Substitutions in a minibinder against a plasmid maintenance system killer protein

The target was a bacterial plasmid maintenance system killer protein, and the site comprised several short helical stretches and their adjoining loops. All structures and binding outcomes described here were computed, not measured.

Target sequence: MEVQYEHKKLKKLCTDEREMKKKRSDIAGKLRLRIKALETAKSVGELSTHDPLGEWHQLSADRDGQWAGKLSGNYRLVIRPHDATEPWNSVTVTVIEIDDYH

Starting 92-residue minibinder: MSEEEREREREEARFAFALGMLLAAVLRDFLRENRGRLSEEQLGEFNKLFAEHQEELKRKYGGRIESIDREEDARAIRRRIEALYERFKREQ

Backbone model:
Amino acid sequence: MEVQYEHKKLKKLCTDEREMKKKRSDIAGKLRLRIKALETAKSVGELSTHDPLGEWHQLSADRDGQWAGKLSGNYRLVIRPHDATEPWNSVTVTVIEIDDYH
Amino acid sequence: MSEEEREREREEARFAFALGMLLAAVLRDFLRENRGRLSEEQLGEFNKLFAEHQEELKRKYGGRIESIDREEDARAIRRRIEALYERFKREQ
């Protein structure tokens, strides 16, 4: 898919292995797997096919329209699919944040 | 794209998500029971195994989520998890 980033710092963290290991060594390997899945999958609906361990799922409540992939017991990678009507068919996503959800 | 194609894609996505959750849960339980840990490379190998297993299940059930036999399929993937995990131990 086309992968966009909410902020330049987030893009560097998710795409530069040195920055990833420097700032987030705790999740670096899993973050790399999640980002590879985003880049490789043709659509949001294919994420679980490319990355079964990511536990990809749609969020609800105040995060409606956002999706998450697991980074650890404490952190998840939050994305926004660009197709609000048919999110599974989205071919472009924006990586929004690494969320502390515990 | 037609409405029928969109519904088929939604069903396929739901099928893949359900299988992904099942496979991840089985691996998590297996590692807990065995007090096992995986390197980043070994996690990638399990992801590859799971992607292959999902394709087998998609062919078996025709993408119909209600047809999945969770007990049988959990046992099947657990056997494959154990085999791969034992390979990792021999390579150490």

Binder helix 1 initially reached from target E86 and W88 to L53 and E55. Helix 2 lay against target G29, K30, R32, S48 and D51 to L53. Each mutant was built on, and compared with, the best design so far, called the working design.

(1) R14->L replaced a binder helix 1 arginine that had no steady target contact. The mutant ranked lower and could not be placed confidently on the target. Interface contacts did not explain the loss.

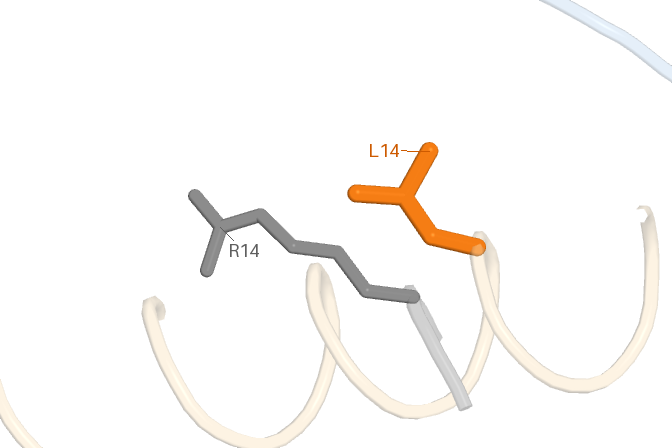
R14->L is shown with the old side chain gray and the new one orange; target residues, blue in other close-ups, are too distant to appear. Only one of the repeated predictions is pictured each time, with dashes for its possible hydrogen bonds; the text follows the consensus of the predictions, so the two can differ.

(2) Q54->H changed a helix 2 glutamine that hydrogen-bonded to the backbone of target S48. The substitution was predicted to diminish binding, and no reliable complex emerged. In this background, histidine may have replaced the glutamine's bond poorly.

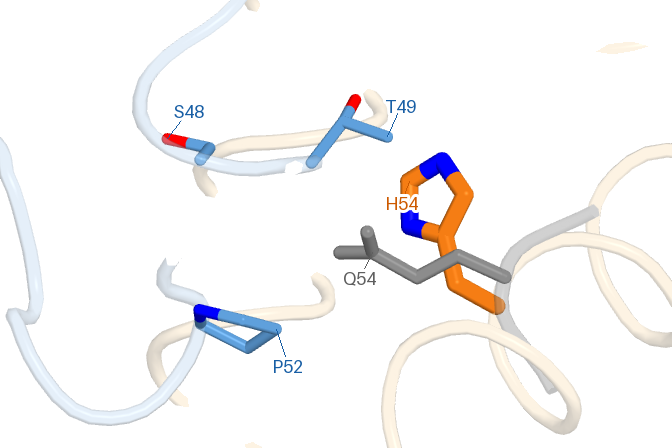
Binder Q54->H is shown with target S48, T49 and P52.

(3) G20->S added a small side chain to helix 1, where glycine grazed target P52. The ranking hardly moved, and glycine stayed. Serine packed against P52, apparently too modest a gain to matter alone.

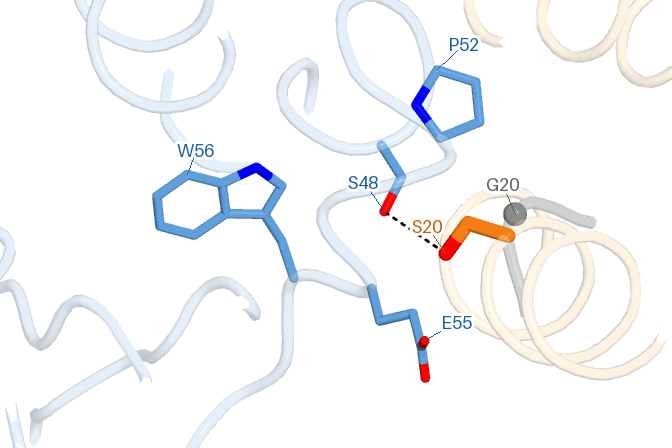
Binder G20->S appears with target S48, P52, E55 and W56.

(4) A13->N/N47->L altered both interface helices. Binder A13 rested on target G45 and W88, while N47 hydrogen-bonded to target D51 and the L53 backbone. The pair ranked lower, with an uncertain pose. Leucine's side chain cannot form those bonds, and asparagine may have crowded position 13, but neither effect was isolated.

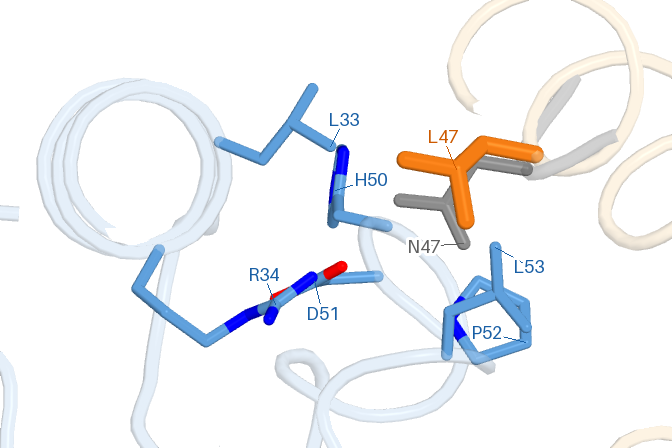
Binder N47->L is overlaid on the earlier pose, near target D51, P52 and L53.

(5) R70->V changed a helix 3 residue without persistent target contact. Predicted binding was greatly diminished, and the binder had no dependable placement. Contacts offered no explanation, although valine's low helix propensity might have unsettled the fold.

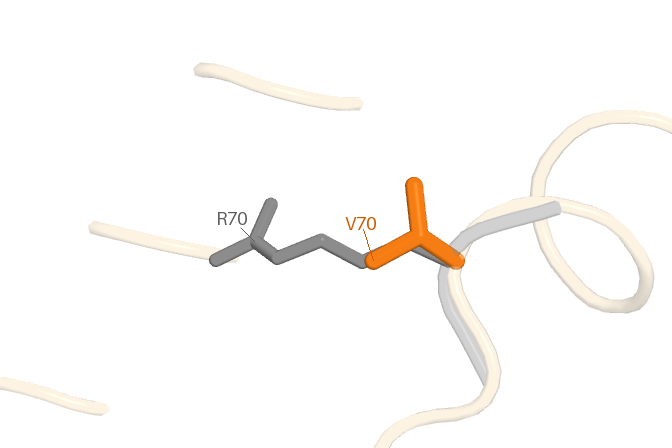
Binder R70->V is shown with no target residue in range.

(6) L43->W enlarged a helix 2 leucine that lay against target K30. This mutant ranked far lower. No credible pose was found, possibly because the indole ring was too bulky to fit beside the target helix.

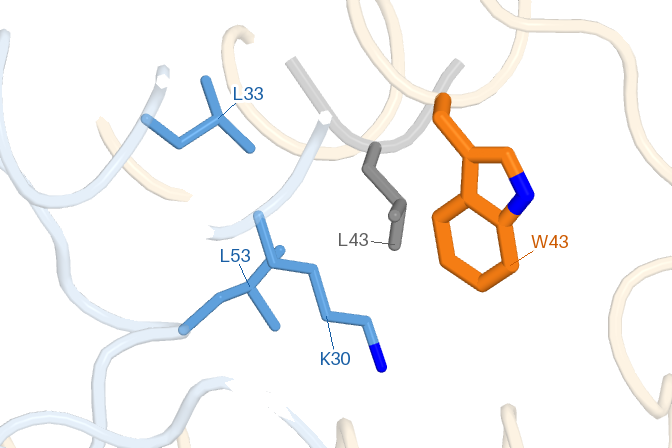
Binder L43->W is overlaid on the earlier pose, beside target K30, L33 and L53.

(7) G20->S/M21->Q changed the glycine near target P52 and a methionine packed against target E55. The pair was predicted to boost binding and became the working design. S20 packed against P52, while Q21 only brushed E55. Binder R6 gained a salt bridge to target E86, E40 packed against target R32, and F17 exchanged target S48 for H57. Because serine alone had been neutral, the gain probably required glutamine, whose amide may suit an acidic neighbour better than methionine does.

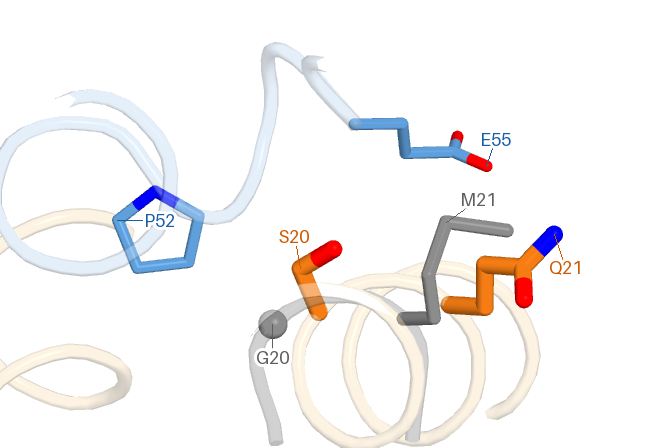
Binder G20->S/M21->Q is shown with target P52 and E55.

(8) L43->Q put an amide in place of a leucine that now touched target K30, L33 and L53. It ranked lower. Glutamine kept K30 and L33 but lost L53; the binder's R6 salt bridge also disappeared, while F17 regained target S48. The two target leucines probably favored a nonpolar partner.

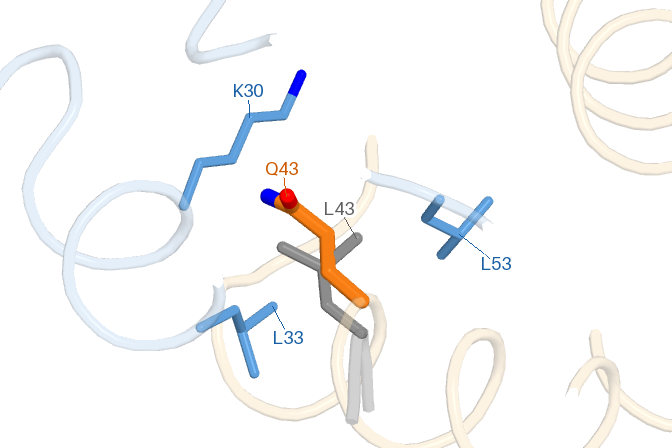
Binder L43->Q appears with target K30, L33 and L53.

(9) Q54->M replaced the glutamine that bonded to the target S48 backbone and leaned on P52. Predicted binding was essentially unchanged, so the substitution was not kept. Methionine packed against target S48, T49 and P52, binder A51 reached P52, and binder K58 hydrogen-bonded to T49. These contacts may have offset the lost bond.

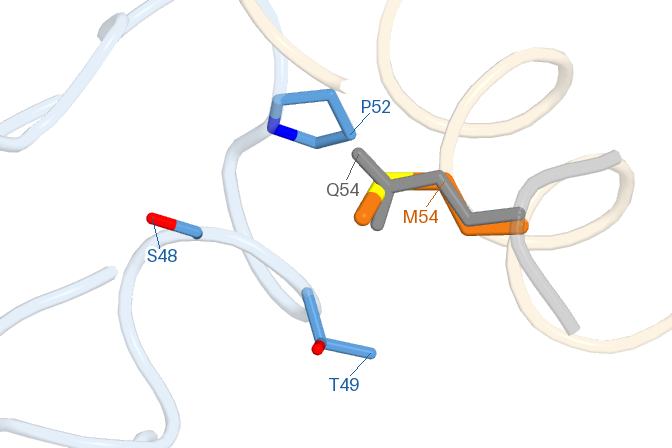
Binder Q54->M is shown with target S48, T49 and P52.

(10) R28->L/A51->F changed a helix 1 arginine, salt-bridged to target E55 but near the like-charged K70, and a helix 2 alanine that skimmed target T49 and P52. The mutant ranked far lower and lacked a trustworthy pose. Loss of the salt bridge, crowding by phenylalanine, or both could have been responsible.

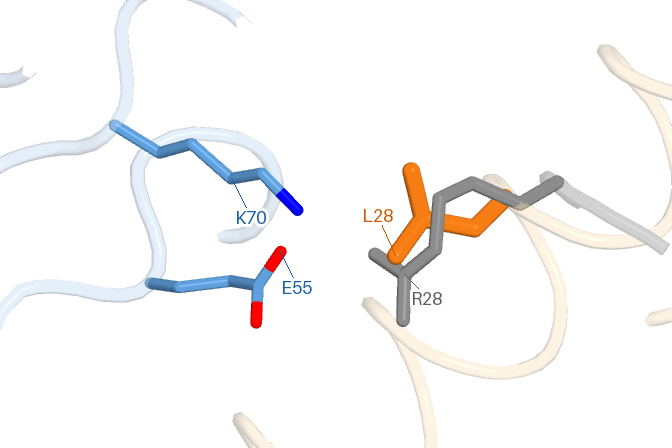
Binder R28->L is overlaid on the earlier pose, with target E55 and K70.

(11) F50->L shrank a helix 2 residue seated on target P52 and L53. It was predicted to boost binding and was carried forward. Leucine kept both contacts, binder A24 and L27 gained packing against L53, and A51 reached P52, although Q54 lost its bond to target S48. The smaller side chain plausibly let both helices settle around this hydrophobic patch.

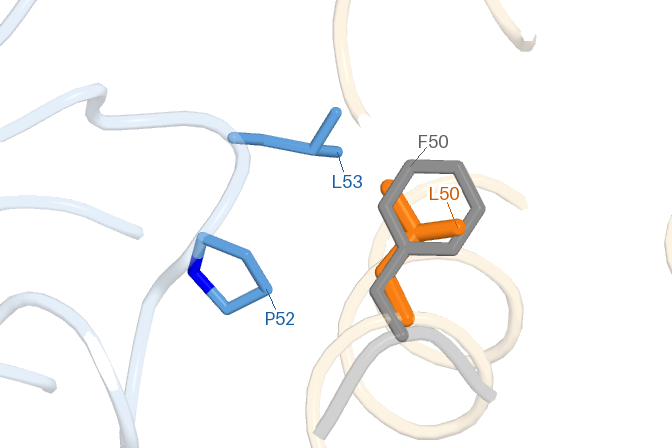
Binder F50->L appears with target P52 and L53.

(12) L50->Y/Q54->Y placed tyrosines where leucine contacted target P52 and L53 and glutamine contacted T49. Binding was predicted to diminish sharply, and the pose was unresolved. Two large rings a helical turn apart may have overfilled the space, though their effects were not separated.

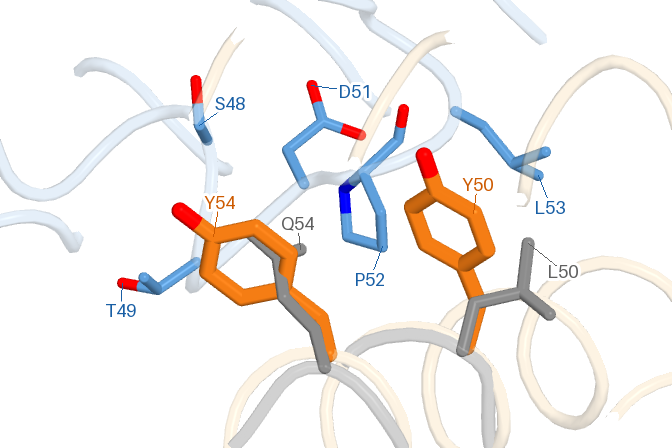
Binder L50->Y/Q54->Y is overlaid on the earlier pose, near target T49, P52 and L53.

(13) L43->Q was tested in the L50 background, where binder L43 still touched target K30, L33 and L53. This time it ranked far lower. Glutamine retained only K30, again suggesting that position 43 needed hydrophobic contact with the target leucines.

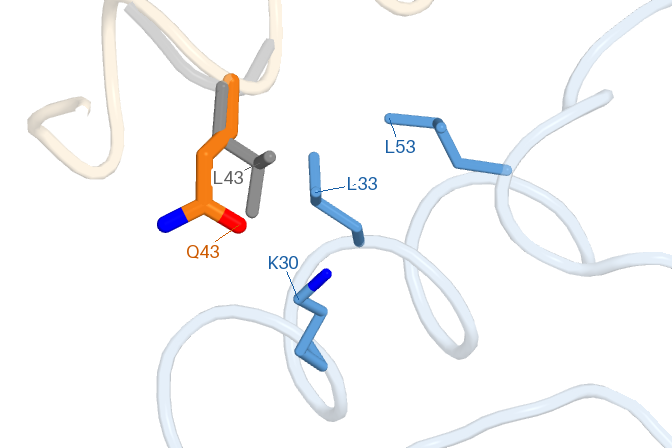
Binder L43->Q is shown with target K30, L33 and L53.

(14) E9->L removed a helix 1 charge that lightly touched target W88 and N89. The mutant ranked level with the working design and was set aside. Leucine only grazed N89, while binder S20 gained contact with target S48. This peripheral position seemed to contribute little.

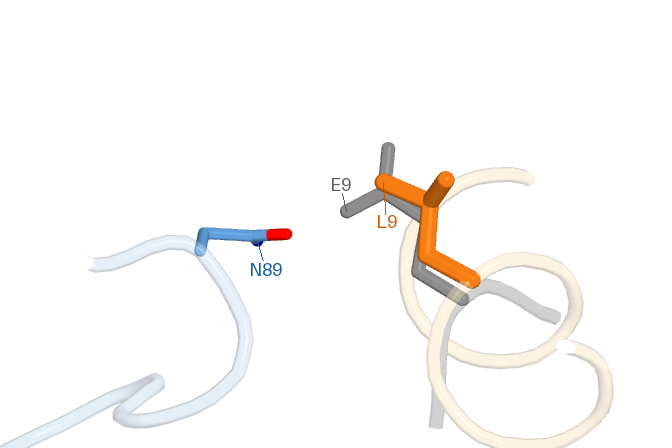
Binder E9->L is shown near target N89, with the old binder overlaid on the new pose.

(15) F17->W/Q54->R enlarged a helix 1 phenylalanine lying on target E55, W56 and H57, and the glutamine beside target T49. The pair ranked far lower, with no convincing complex. Either added bulk or the new charge might have disrupted the fit, and neither substitution was tested alone.

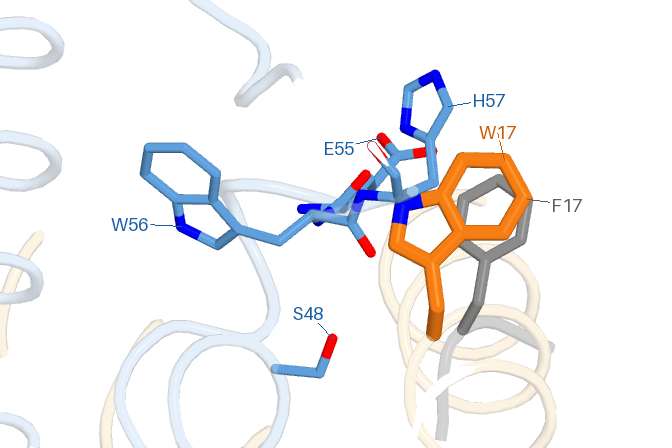
Binder F17->W is overlaid on the earlier pose, with target S48, E55, W56 and H57.

(16) L27->W replaced a helix 1 leucine resting against target L53. It was predicted to diminish binding greatly. Tryptophan still touched L53, and binder Q54 gained hydrogen bonds to target S48 and T49, but binder A24 lost L53 and S20 shifted from target P52 to S48. The ring probably displaced helix 1 from the hydrophobic patch.

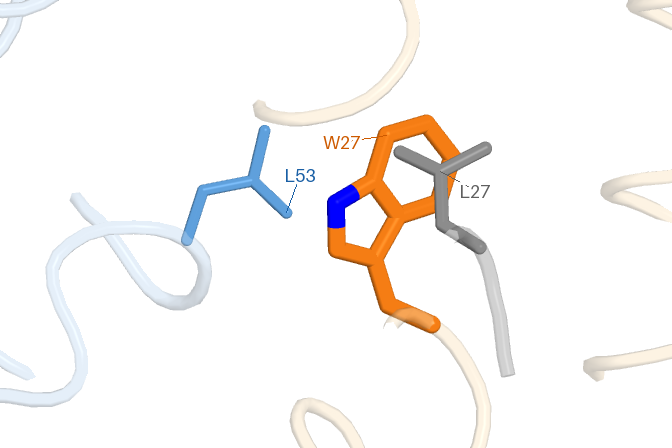
Binder L27->W appears with target L53.

(17) Q54->H was revisited with binder S20, Q21 and L50 present, the glutamine now touching only target T49. The mutant ranked higher and became the working design. Histidine packed against target S48, T49 and P52, and binder S20 hydrogen-bonded to the S48 backbone, while A24 lost contact with target L53. Unlike in mutant 2, glutamine had no hydrogen bond to give up, and the smaller L50 may have left room for the ring.

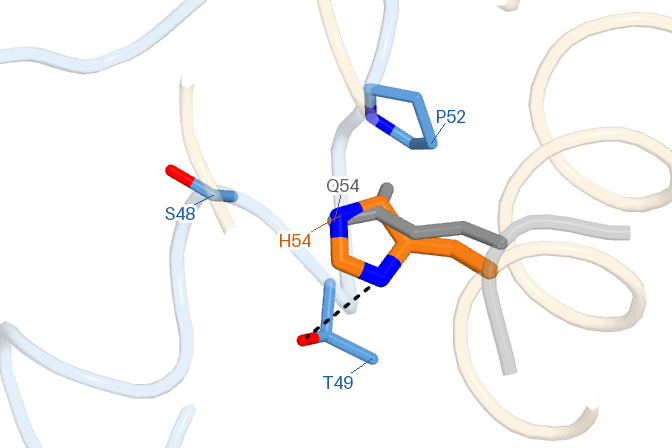
Binder Q54->H is shown with target S48, T49 and P52.

The best design overall was mutant 17, carrying G20->S/M21->Q/F50->L/Q54->H. It ranked far higher than the starting design, and its interface was predicted with confidence.

Final sequence: MSEEEREREREEARFAFALSQLLAAVLRDFLRENRGRLSEEQLGEFNKLLAEHHEELKRKYGGRIESIDREEDARAIRRRIEALYERFKREQ

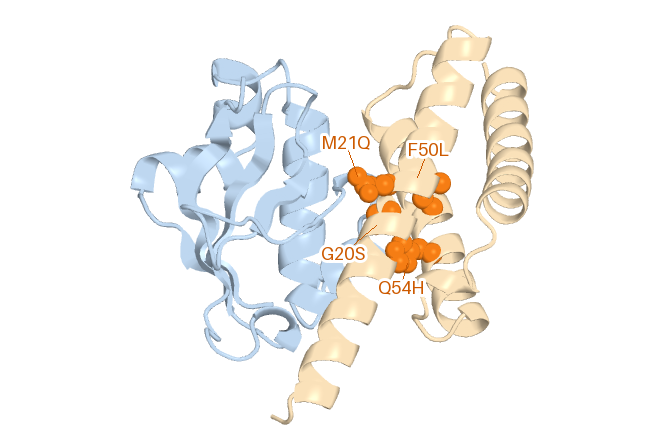
The final complex is shown with the target pale blue, the binder pale orange and the substituted side chains as orange spheres.

Overall, the predictions favored a binder that surrounded target P52 and L53 with modestly sized side chains: leucines at 27, 43 and 50, serine at 20 and alanine at 51. Polar contacts bordered this patch in the model, joining binder N47 to target D51 and the L53 backbone, binder S20 to the target S48 backbone, and binder R28 to target E55. Binder F17 covered target E55 and H57. Positions 17, 28, 47 and 51 were changed only in pairs, so their individual requirements remained uncertain.

Glutamine at binder position 21 was favored alongside S20, and histidine at 54 only in the background containing S20, Q21 and L50. The predictions disfavored tryptophan at 27 or 43, glutamine at 43, paired tyrosines at 50 and 54, and the nonpolar replacements tried for binder R14 and R70, even though neither arginine steadily touched the target.